# Nanobody mutations against a bacterial cupin type-2 domain-containing protein

Target sequence: MIVRNIKDKEVLETTYLAHGGAVAQMVLDRRILKEIGFLATARLEPGRRIEPHIDPMEEIYFIMSGEGEMSVDKETRRVMPGDAIWIPTGSSHGLANTGNEDCVILVIASPAW

Starting nanobody: EVQLVESGGGLVQPGRSLTLSCAASGFTFSDYIMGWYRQAPGKQRELVAAIKDERINYADSVKGRFTISRDNAKNSIYLQMNSLRPEDTALYYCARLSLPFYETEAVWGQGTQVTVSS

Predicted complex (target, then binder):
Amino acid sequence: MIVRNIKDKEVLETTYLAHGGAVAQMVLDRRILKEIGFLATARLEPGRRIEPHIDPMEEIYFIMSGEGEMSVDKETRRVMPGDAIWIPTGSSHGLANTGNEDCVILVIASPAW
Amino acid sequence: EVQLVESGGGLVQPGRSLTLSCAASGFTFSDYIMGWYRQAPGKQRELVAAIKDERINYADSVKGRFTISRDNAKNSIYLQMNSLRPEDTALYYCARLSLPFYETEAVWGQGTQVTVSS
Repeated sequence: MIVRNIKDKEVLETTYLAHGGAVAQMVLDRRILKEIGFLATARLEPGRRIEPHIDPMEEIYFIMSGEGEMSVDKETRRVMPGDAIWIPTGSSHGLANTGNEDCVILVIASPAW
Repeated sequence: EVQLVESGGGLVQPGRSLTLSCAASGFTFSDYIMGWYRQAPGKQRELVAAIKDERINYADSVKGRFTISRDNAKNSIYLQMNSLRPEDTALYYCARLSLPFYETEAVWGQGTQVTVSS
């Protein structure tokens, strides 16, 4: 059994700026995972966004806190805490923080590359 | 310098097959995820398939019809396209993808046109 907490040094050392606007960290990733690619956190300050992009992965965004405008392909929707968004492999996707507080999400993606 | 050169595009009838090739140079080929993307007129570029080592992932729209393959000795990837449909008409790009930024850090070829017309 391997456990990672979002405050662990192994997670914090993975901090990077994702897609122009999100501060992201790998909570579990390829260093451990075999089939699932990663479980990551991403934090968007007000006015920031994850720019539309395409990954070679199927993804889930789960909204932990805050709000925003989510896009998948041609679809756009407001999102709120508790929402889970399915992103098919090959779909363009992005998330804008249109609110006044941080938008925090979990990102699950597969496969492990 | 990194170069990706696509070939094998053309005009084909629906239901027919076509094989695309991409020759790569200027980097250690086996270290990277390689992929095929496509862009139809007026649409966003979309993933078709990606490959690294034994791992392959396909867009849902091409699963069962398209097969990506890789030859490290020739620094090349291929896309076998079977049961072609008019909606597969697009400019097809070879891509070199880098972890962790995938498409954002991609290096692109010039593309090869595939036209499927009845």

The site on this cupin protein combines strand residues, including Tyr16 and Phe38, with loops around Glu35, Pro56, Thr89 and Trp113. In the starting complex, nanobody side chains from all three CDRs gather around target Trp113, while CDR3 and the framework cover the Pro56 loop.

Numbering is sequential along each chain and follows no antibody scheme. Each candidate is made from the template, the best design so far, and compared with it. All structures and effects here are computational predictions, untested by experiment.

## Ile51Val and Lys52Ile

Together, Ile51Val and Lys52Ile in CDR2 are expected to reduce affinity. In the template, Ile51 only grazes target Trp113, while Lys52 lies against it, close to the like charge of target Arg30. The candidate cannot be placed reliably, so its contacts are unknown and neither mutation can be singled out.

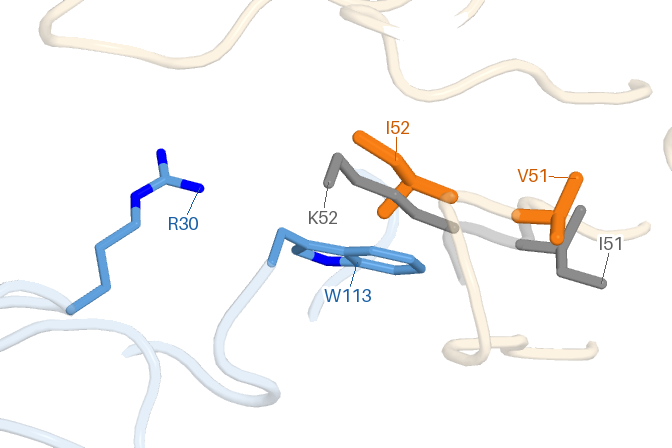
Lys52Ile and Ile51Val, with old side chains in gray, new ones in orange, and target Arg30 and Trp113 in blue. The close-ups each come from a single predicted structure, whose polar contacts are dashed; the text follows the consensus of the predictions, so the two can differ.

## Ile51Val

Ile51Val alone is expected to leave affinity about the same. Shortening a side chain that hardly reaches target Trp113 plausibly costs little, although the candidate's pose is uncertain. This points to Lys52Ile as the likelier liability in the previous pair. The template is unchanged.

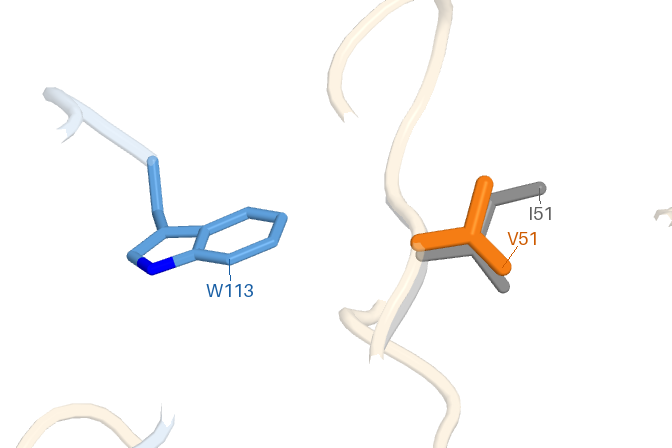
Ile51Val beside target Trp113.

## Ala50Leu and Leu97Arg

Combining Ala50Leu in CDR2 with Leu97Arg in CDR3 is expected to reduce affinity. Ala50 sits against target Trp113, and Leu97 against target Pro56. No dependable complex emerges. Leucine may crowd the tryptophan, or arginine may bring charge into a nonpolar contact.

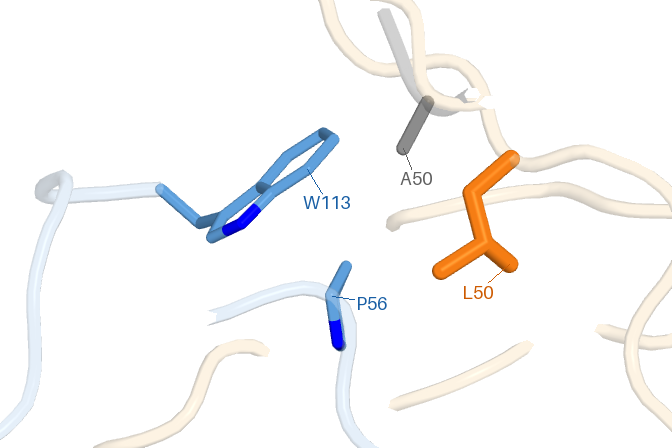
Ala50Leu with target Pro56 and Trp113.

## Lys52Val

For Lys52Val, the expectation is reduced affinity. It removes a positive charge near target Arg30, but also the long side chain that rests on target Trp113. The new pose is unresolved. Both this result and the earlier Lys52Ile pair suggest that shorter, β-branched residues replace lysine's packing poorly.

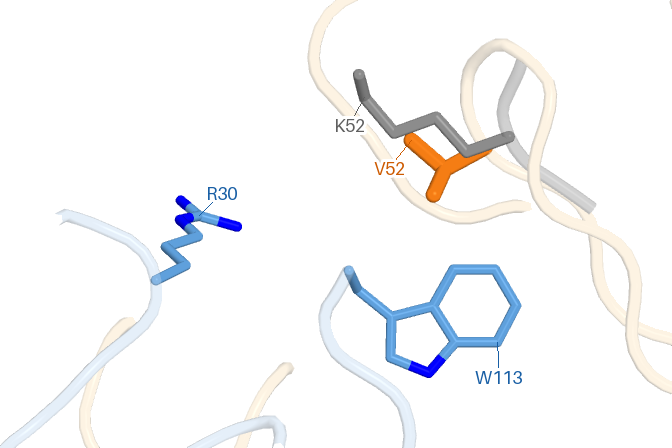
Lys52Val near target Arg30 and Trp113.

## Arg55Phe and Leu99Trp

With Arg55Phe in CDR2 and Leu99Trp in CDR3, predicted affinity is essentially unchanged. Arg55 forms a salt bridge with target Glu35 and hydrogen bonds to the target backbone at Lys34 and Ala112. Phenylalanine gives these up but lies along target Pro111, Ala112 and Trp113. Position 99 trades contact with target Trp113 for Arg30.

Nanobody Gln44, Glu103 and Thr104 also lose hydrogen bonds to the target. New aromatic packing may offset the polar losses. The starting design remains the template.

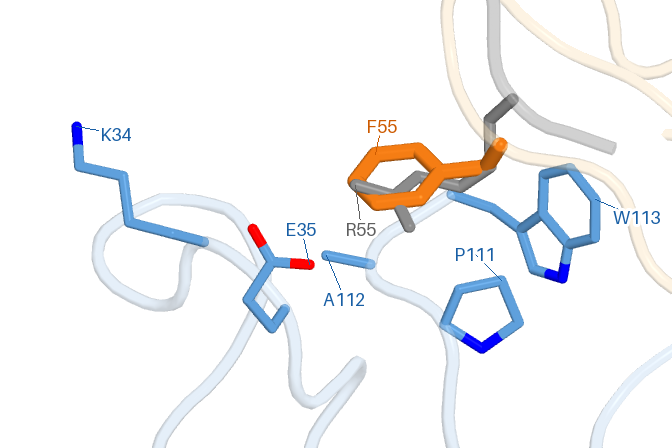
Arg55Phe with target Lys34, Glu35, Pro111, Ala112 and Trp113.

## Ile33Leu and Ala106Val

Ile33Leu in CDR1 and Ala106Val in CDR3 are together expected to enhance affinity. Position 33 contacts target Trp113 before and after, while position 106 has no lasting contact in either form. Nanobody Phe101 gains target Thr14, Tyr102 leaves target Asp55 and Pro56, and Gln44 loses its hydrogen bond to target Ser92.

Leucine may fit the tryptophan better, but the contacts do not clearly explain the gain. Both mutations enter the template.

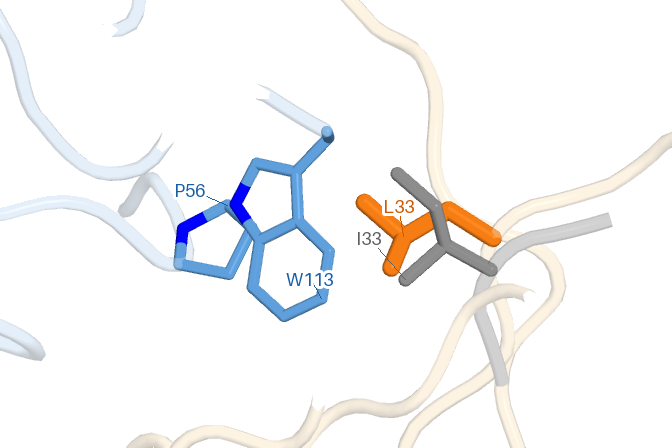
Ile33Leu beside target Pro56 and Trp113.

## Leu33Asp, Arg55Met, Leu99Tyr and Phe101Val

The candidate carrying Leu33Asp, Arg55Met, Leu99Tyr and Phe101Val is expected to reduce affinity sharply. In the template, positions 33, 55 and 99 all touch target Trp113, and Phe101 meets target Thr14 and Met26. With no trustworthy pose, possible causes include aspartate's charge beside the indole ring and methionine's inability to form a salt bridge with target Glu35.

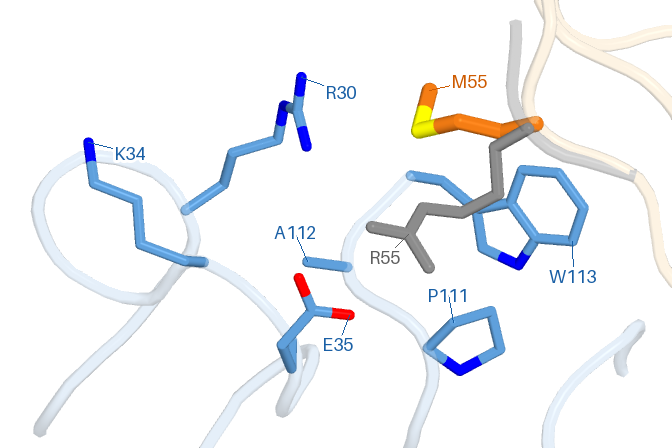
Arg55Met overlaid on the template's pose, with target Arg30, Lys34, Glu35 and Pro111 through Trp113.

## Glu103Ile and Glu105Lys

Making Glu103Ile and Glu105Lys in CDR3 is expected to reduce affinity. Neither glutamate holds a persistent target contact in this template, and the candidate's placement is uncertain, so contacts offer no explanation. The shift toward positive charge could alter how the loop sits.

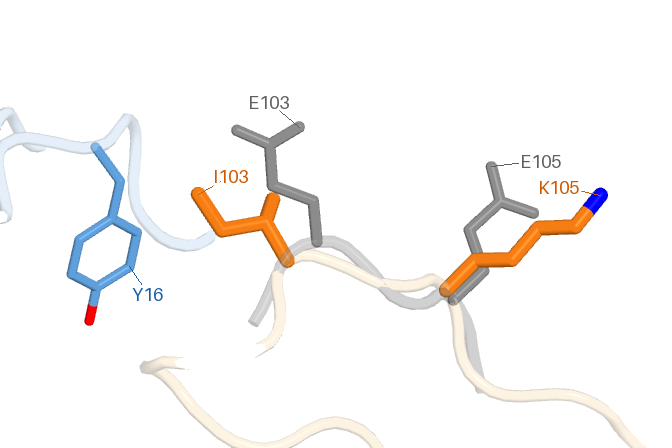
Glu103Ile and Glu105Lys with target Tyr16.

## Arg55Phe

On its own, Arg55Phe is expected to reduce affinity greatly. The candidate has no well-defined pose, but phenylalanine cannot reproduce arginine's salt bridge to target Glu35 or its hydrogen bonds to the target backbone. These seem to outweigh any repulsion from target Arg30.

The same mutation is tolerated alongside Leu99Trp in the starting design, so its cost apparently depends on that partner or on the template.

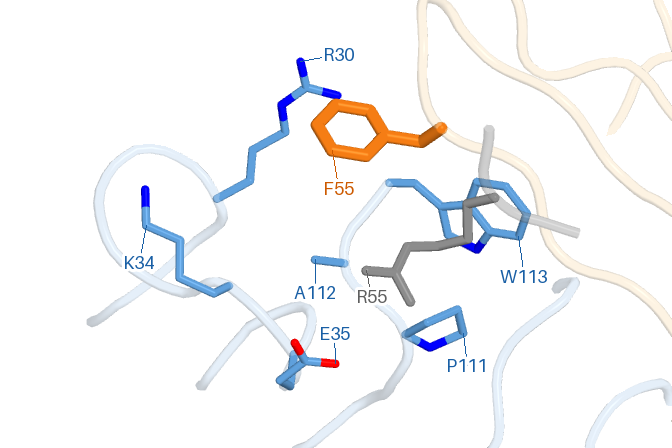
Arg55Phe among target Arg30, Lys34, Glu35 and Pro111 through Trp113.

## Arg55Phe and Leu97Ala

Pairing Arg55Phe with Leu97Ala gives a large expected reduction in affinity. Besides removing arginine's polar group, it shortens the side chain covering target Pro56. The binding geometry is unresolved, and because Arg55Phe alone is already costly, the effect of alanine is unclear.

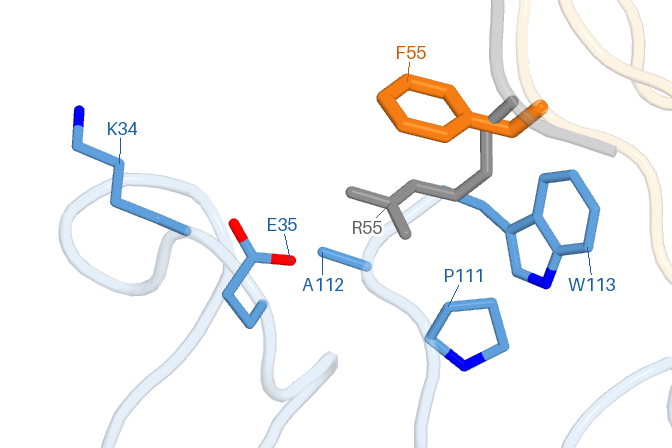
Arg55Phe shown with target Lys34, Glu35 and Pro111 through Trp113.

## Ala50Leu, Arg55Glu, Leu99Pro and Pro100Phe

Ala50Leu, Arg55Glu, Leu99Pro and Pro100Phe are jointly expected to reduce affinity severely. Ala50, Arg55 and Leu99 border target Trp113, while Pro100 rests on target Met26 and Phe38. The prediction settles on no clear arrangement. Glutamate could repel target Glu35, and moving a proline could reshape CDR3, but neither effect is isolated.

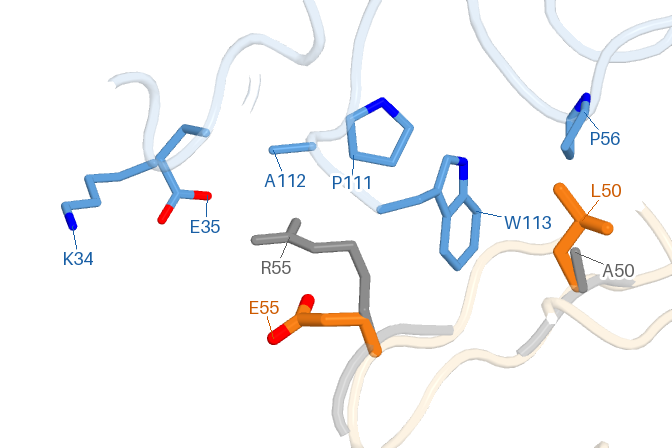
Arg55Glu and Ala50Leu overlaid on the template's pose, with target Lys34, Glu35, Pro56 and Pro111 through Trp113.

## Leu33Phe and Leu99Ile

With Leu33Phe and Leu99Ile, affinity is expected to be much reduced. Both leucines lean on target Trp113, and their replacements cannot be positioned with confidence. Since the new residues are also hydrophobic, size or branching probably matters around this ring.

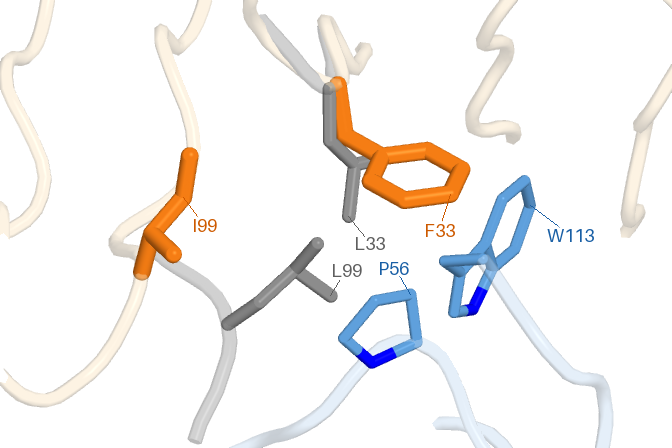
Leu33Phe and Leu99Ile overlaid on the template's pose, beside target Pro56 and Trp113.

## Tyr58Pro, Pro100Lys, Phe101Gly and Tyr102Met

Tyr58Pro in CDR2, with Pro100Lys, Phe101Gly and Tyr102Met in CDR3, is expected to enhance affinity greatly. Tyr102 has no stable target contact in the template. Met102 reaches target Phe38, Ala40 and Val107, and forms backbone hydrogen bonds with target Tyr16 and His19. Positions 100 and 101 give up their packing around target Met26 and now only brush the surface.

Pro58 skims target Thr89, where nanobody Asn57 gains a hydrogen bond and packing; Asn57 also picks up target Pro111. Nanobody Tyr37 loses contact with target Ile54, and Arg55 its bond to target Lys34.

Glycine may let the loop turn so that flexible methionine settles onto the nonpolar strand residues, though no single mutation can be credited. All four pass into the template.

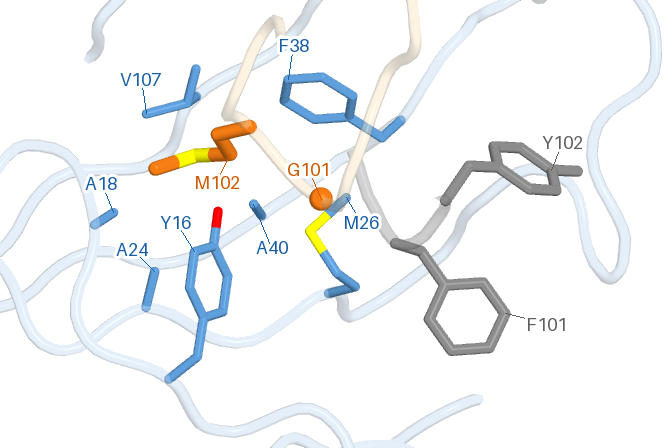
Tyr102Met and Phe101Gly, with the earlier binder overlaid on the candidate's pose, among target Tyr16, Ala18, Ala24, Met26, Phe38, Ala40 and Val107.

## Leu33Arg and Ala50Ser

Introducing Leu33Arg and Ala50Ser is expected to reduce affinity strongly. Arg33 still touches target Trp113, adds Pro111 and hydrogen bonds to the Ala112 backbone, but Ser50 loses alanine's contact with Trp113. Nanobody Leu47, Lys52 and Arg55 lose packing on target Gly90, Trp113 and Pro111, respectively, while CDR3 gains some contacts.

The polar replacements may unsettle the cluster around the tryptophan by more than the new contacts repay.

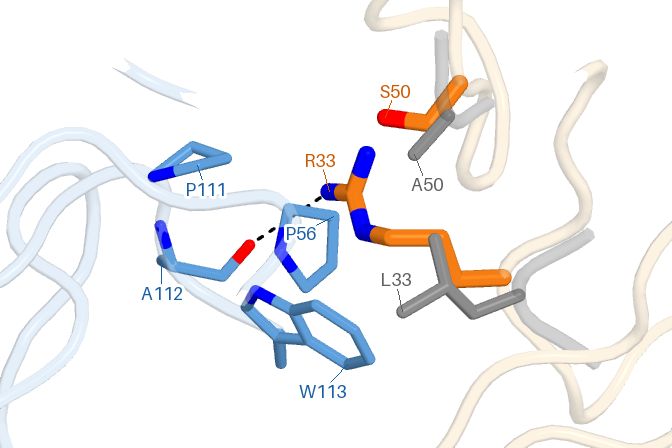
Leu33Arg and Ala50Ser with target Pro56, Pro111, Ala112 and Trp113.

## Glu103Ile

Glu103Ile by itself is expected to enhance affinity. In the current template, Glu103 lies against target Tyr16, Ala18 and His19 and hydrogen bonds to the His19 backbone. Isoleucine keeps only Tyr16 and Ala18, but a nonpolar side chain probably suits them better than a partly buried carboxylate.

The earlier candidate with this mutation also carries Glu105Lys and a different CDR3 sequence at positions 100 to 102, either of which could explain the contrast. Glu103Ile joins the template.

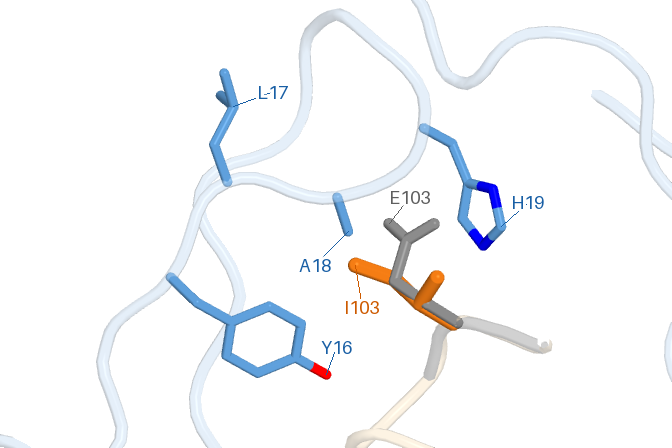
Glu103Ile alongside target Tyr16, Leu17, Ala18 and His19.

## Gly101Tyr

The CDR3 mutation Gly101Tyr is expected to reduce affinity. Glycine makes only glancing contact, whereas tyrosine rests against target Thr14, Tyr16 and Met26. However, nanobody Ile103 loses target Ala18. Glycine's backbone freedom may be worth more in this loop than added aromatic contact, consistent with the earlier gain that includes Phe101Gly. The template keeps Gly101.

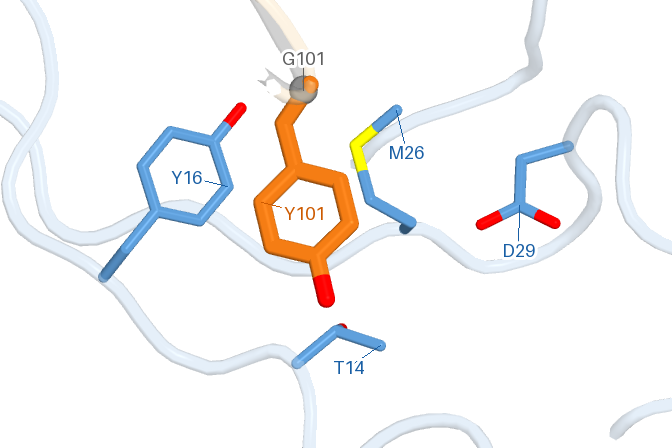
Gly101Tyr with target Thr14, Tyr16, Met26 and Asp29.

## The resulting design and what the target wants

The best design overall: EVQLVESGGGLVQPGRSLTLSCAASGFTFSDYLMGWYRQAPGKQRELVAAIKDERINPADSVKGRFTISRDNAKNSIYLQMNSLRPEDTALYYCARLSLKGMITEVVWGQGTQVTVSS

It carries Ile33Leu, Tyr58Pro, Pro100Lys, Phe101Gly, Tyr102Met, Glu103Ile and Ala106Val. Its interface is modelled with confidence, and its predicted affinity is far above that of the starting nanobody.

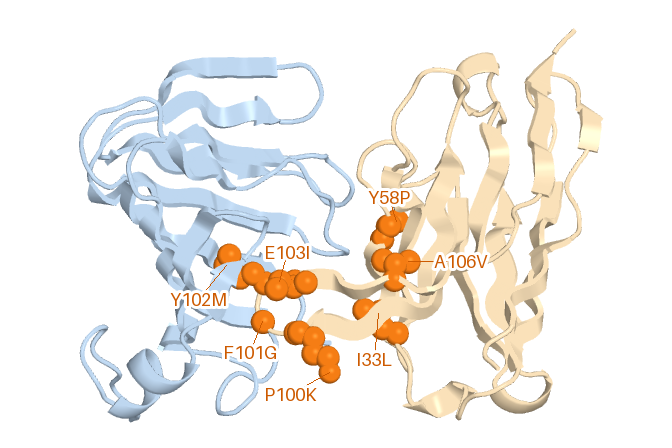
The whole final complex, with the target pale blue, the nanobody pale orange and side chains that differ from the start as orange spheres.

The predictions favor a closely fitted enclosure for target Trp113, built from nanobody Leu33 and Leu99, a small Ala50, and the long side chains of Lys52 and Arg55. Arginine at 55 also pairs with target Glu35 and bonds to the target backbone at Ala112. Nanobody Leu47 and Leu97 cover target Pro56, while Asn57, Asp60 and Thr104 supply modelled hydrogen bonds whose importance no mutation probes.

On the target's strands, the predictions favor nonpolar CDR3 side chains: methionine at 102 toward Phe38, Ala40 and Val107, and isoleucine at 103 against Tyr16 and Ala18, with a flexible glycine at 101.

They disfavor β-branched residues at 52, an aromatic ring at 101 in the final loop, and, in most backgrounds tried, the loss of Arg55. Combinations that put polar or bulkier residues at 33 or 50 also fare poorly, although those mutations are never assessed alone.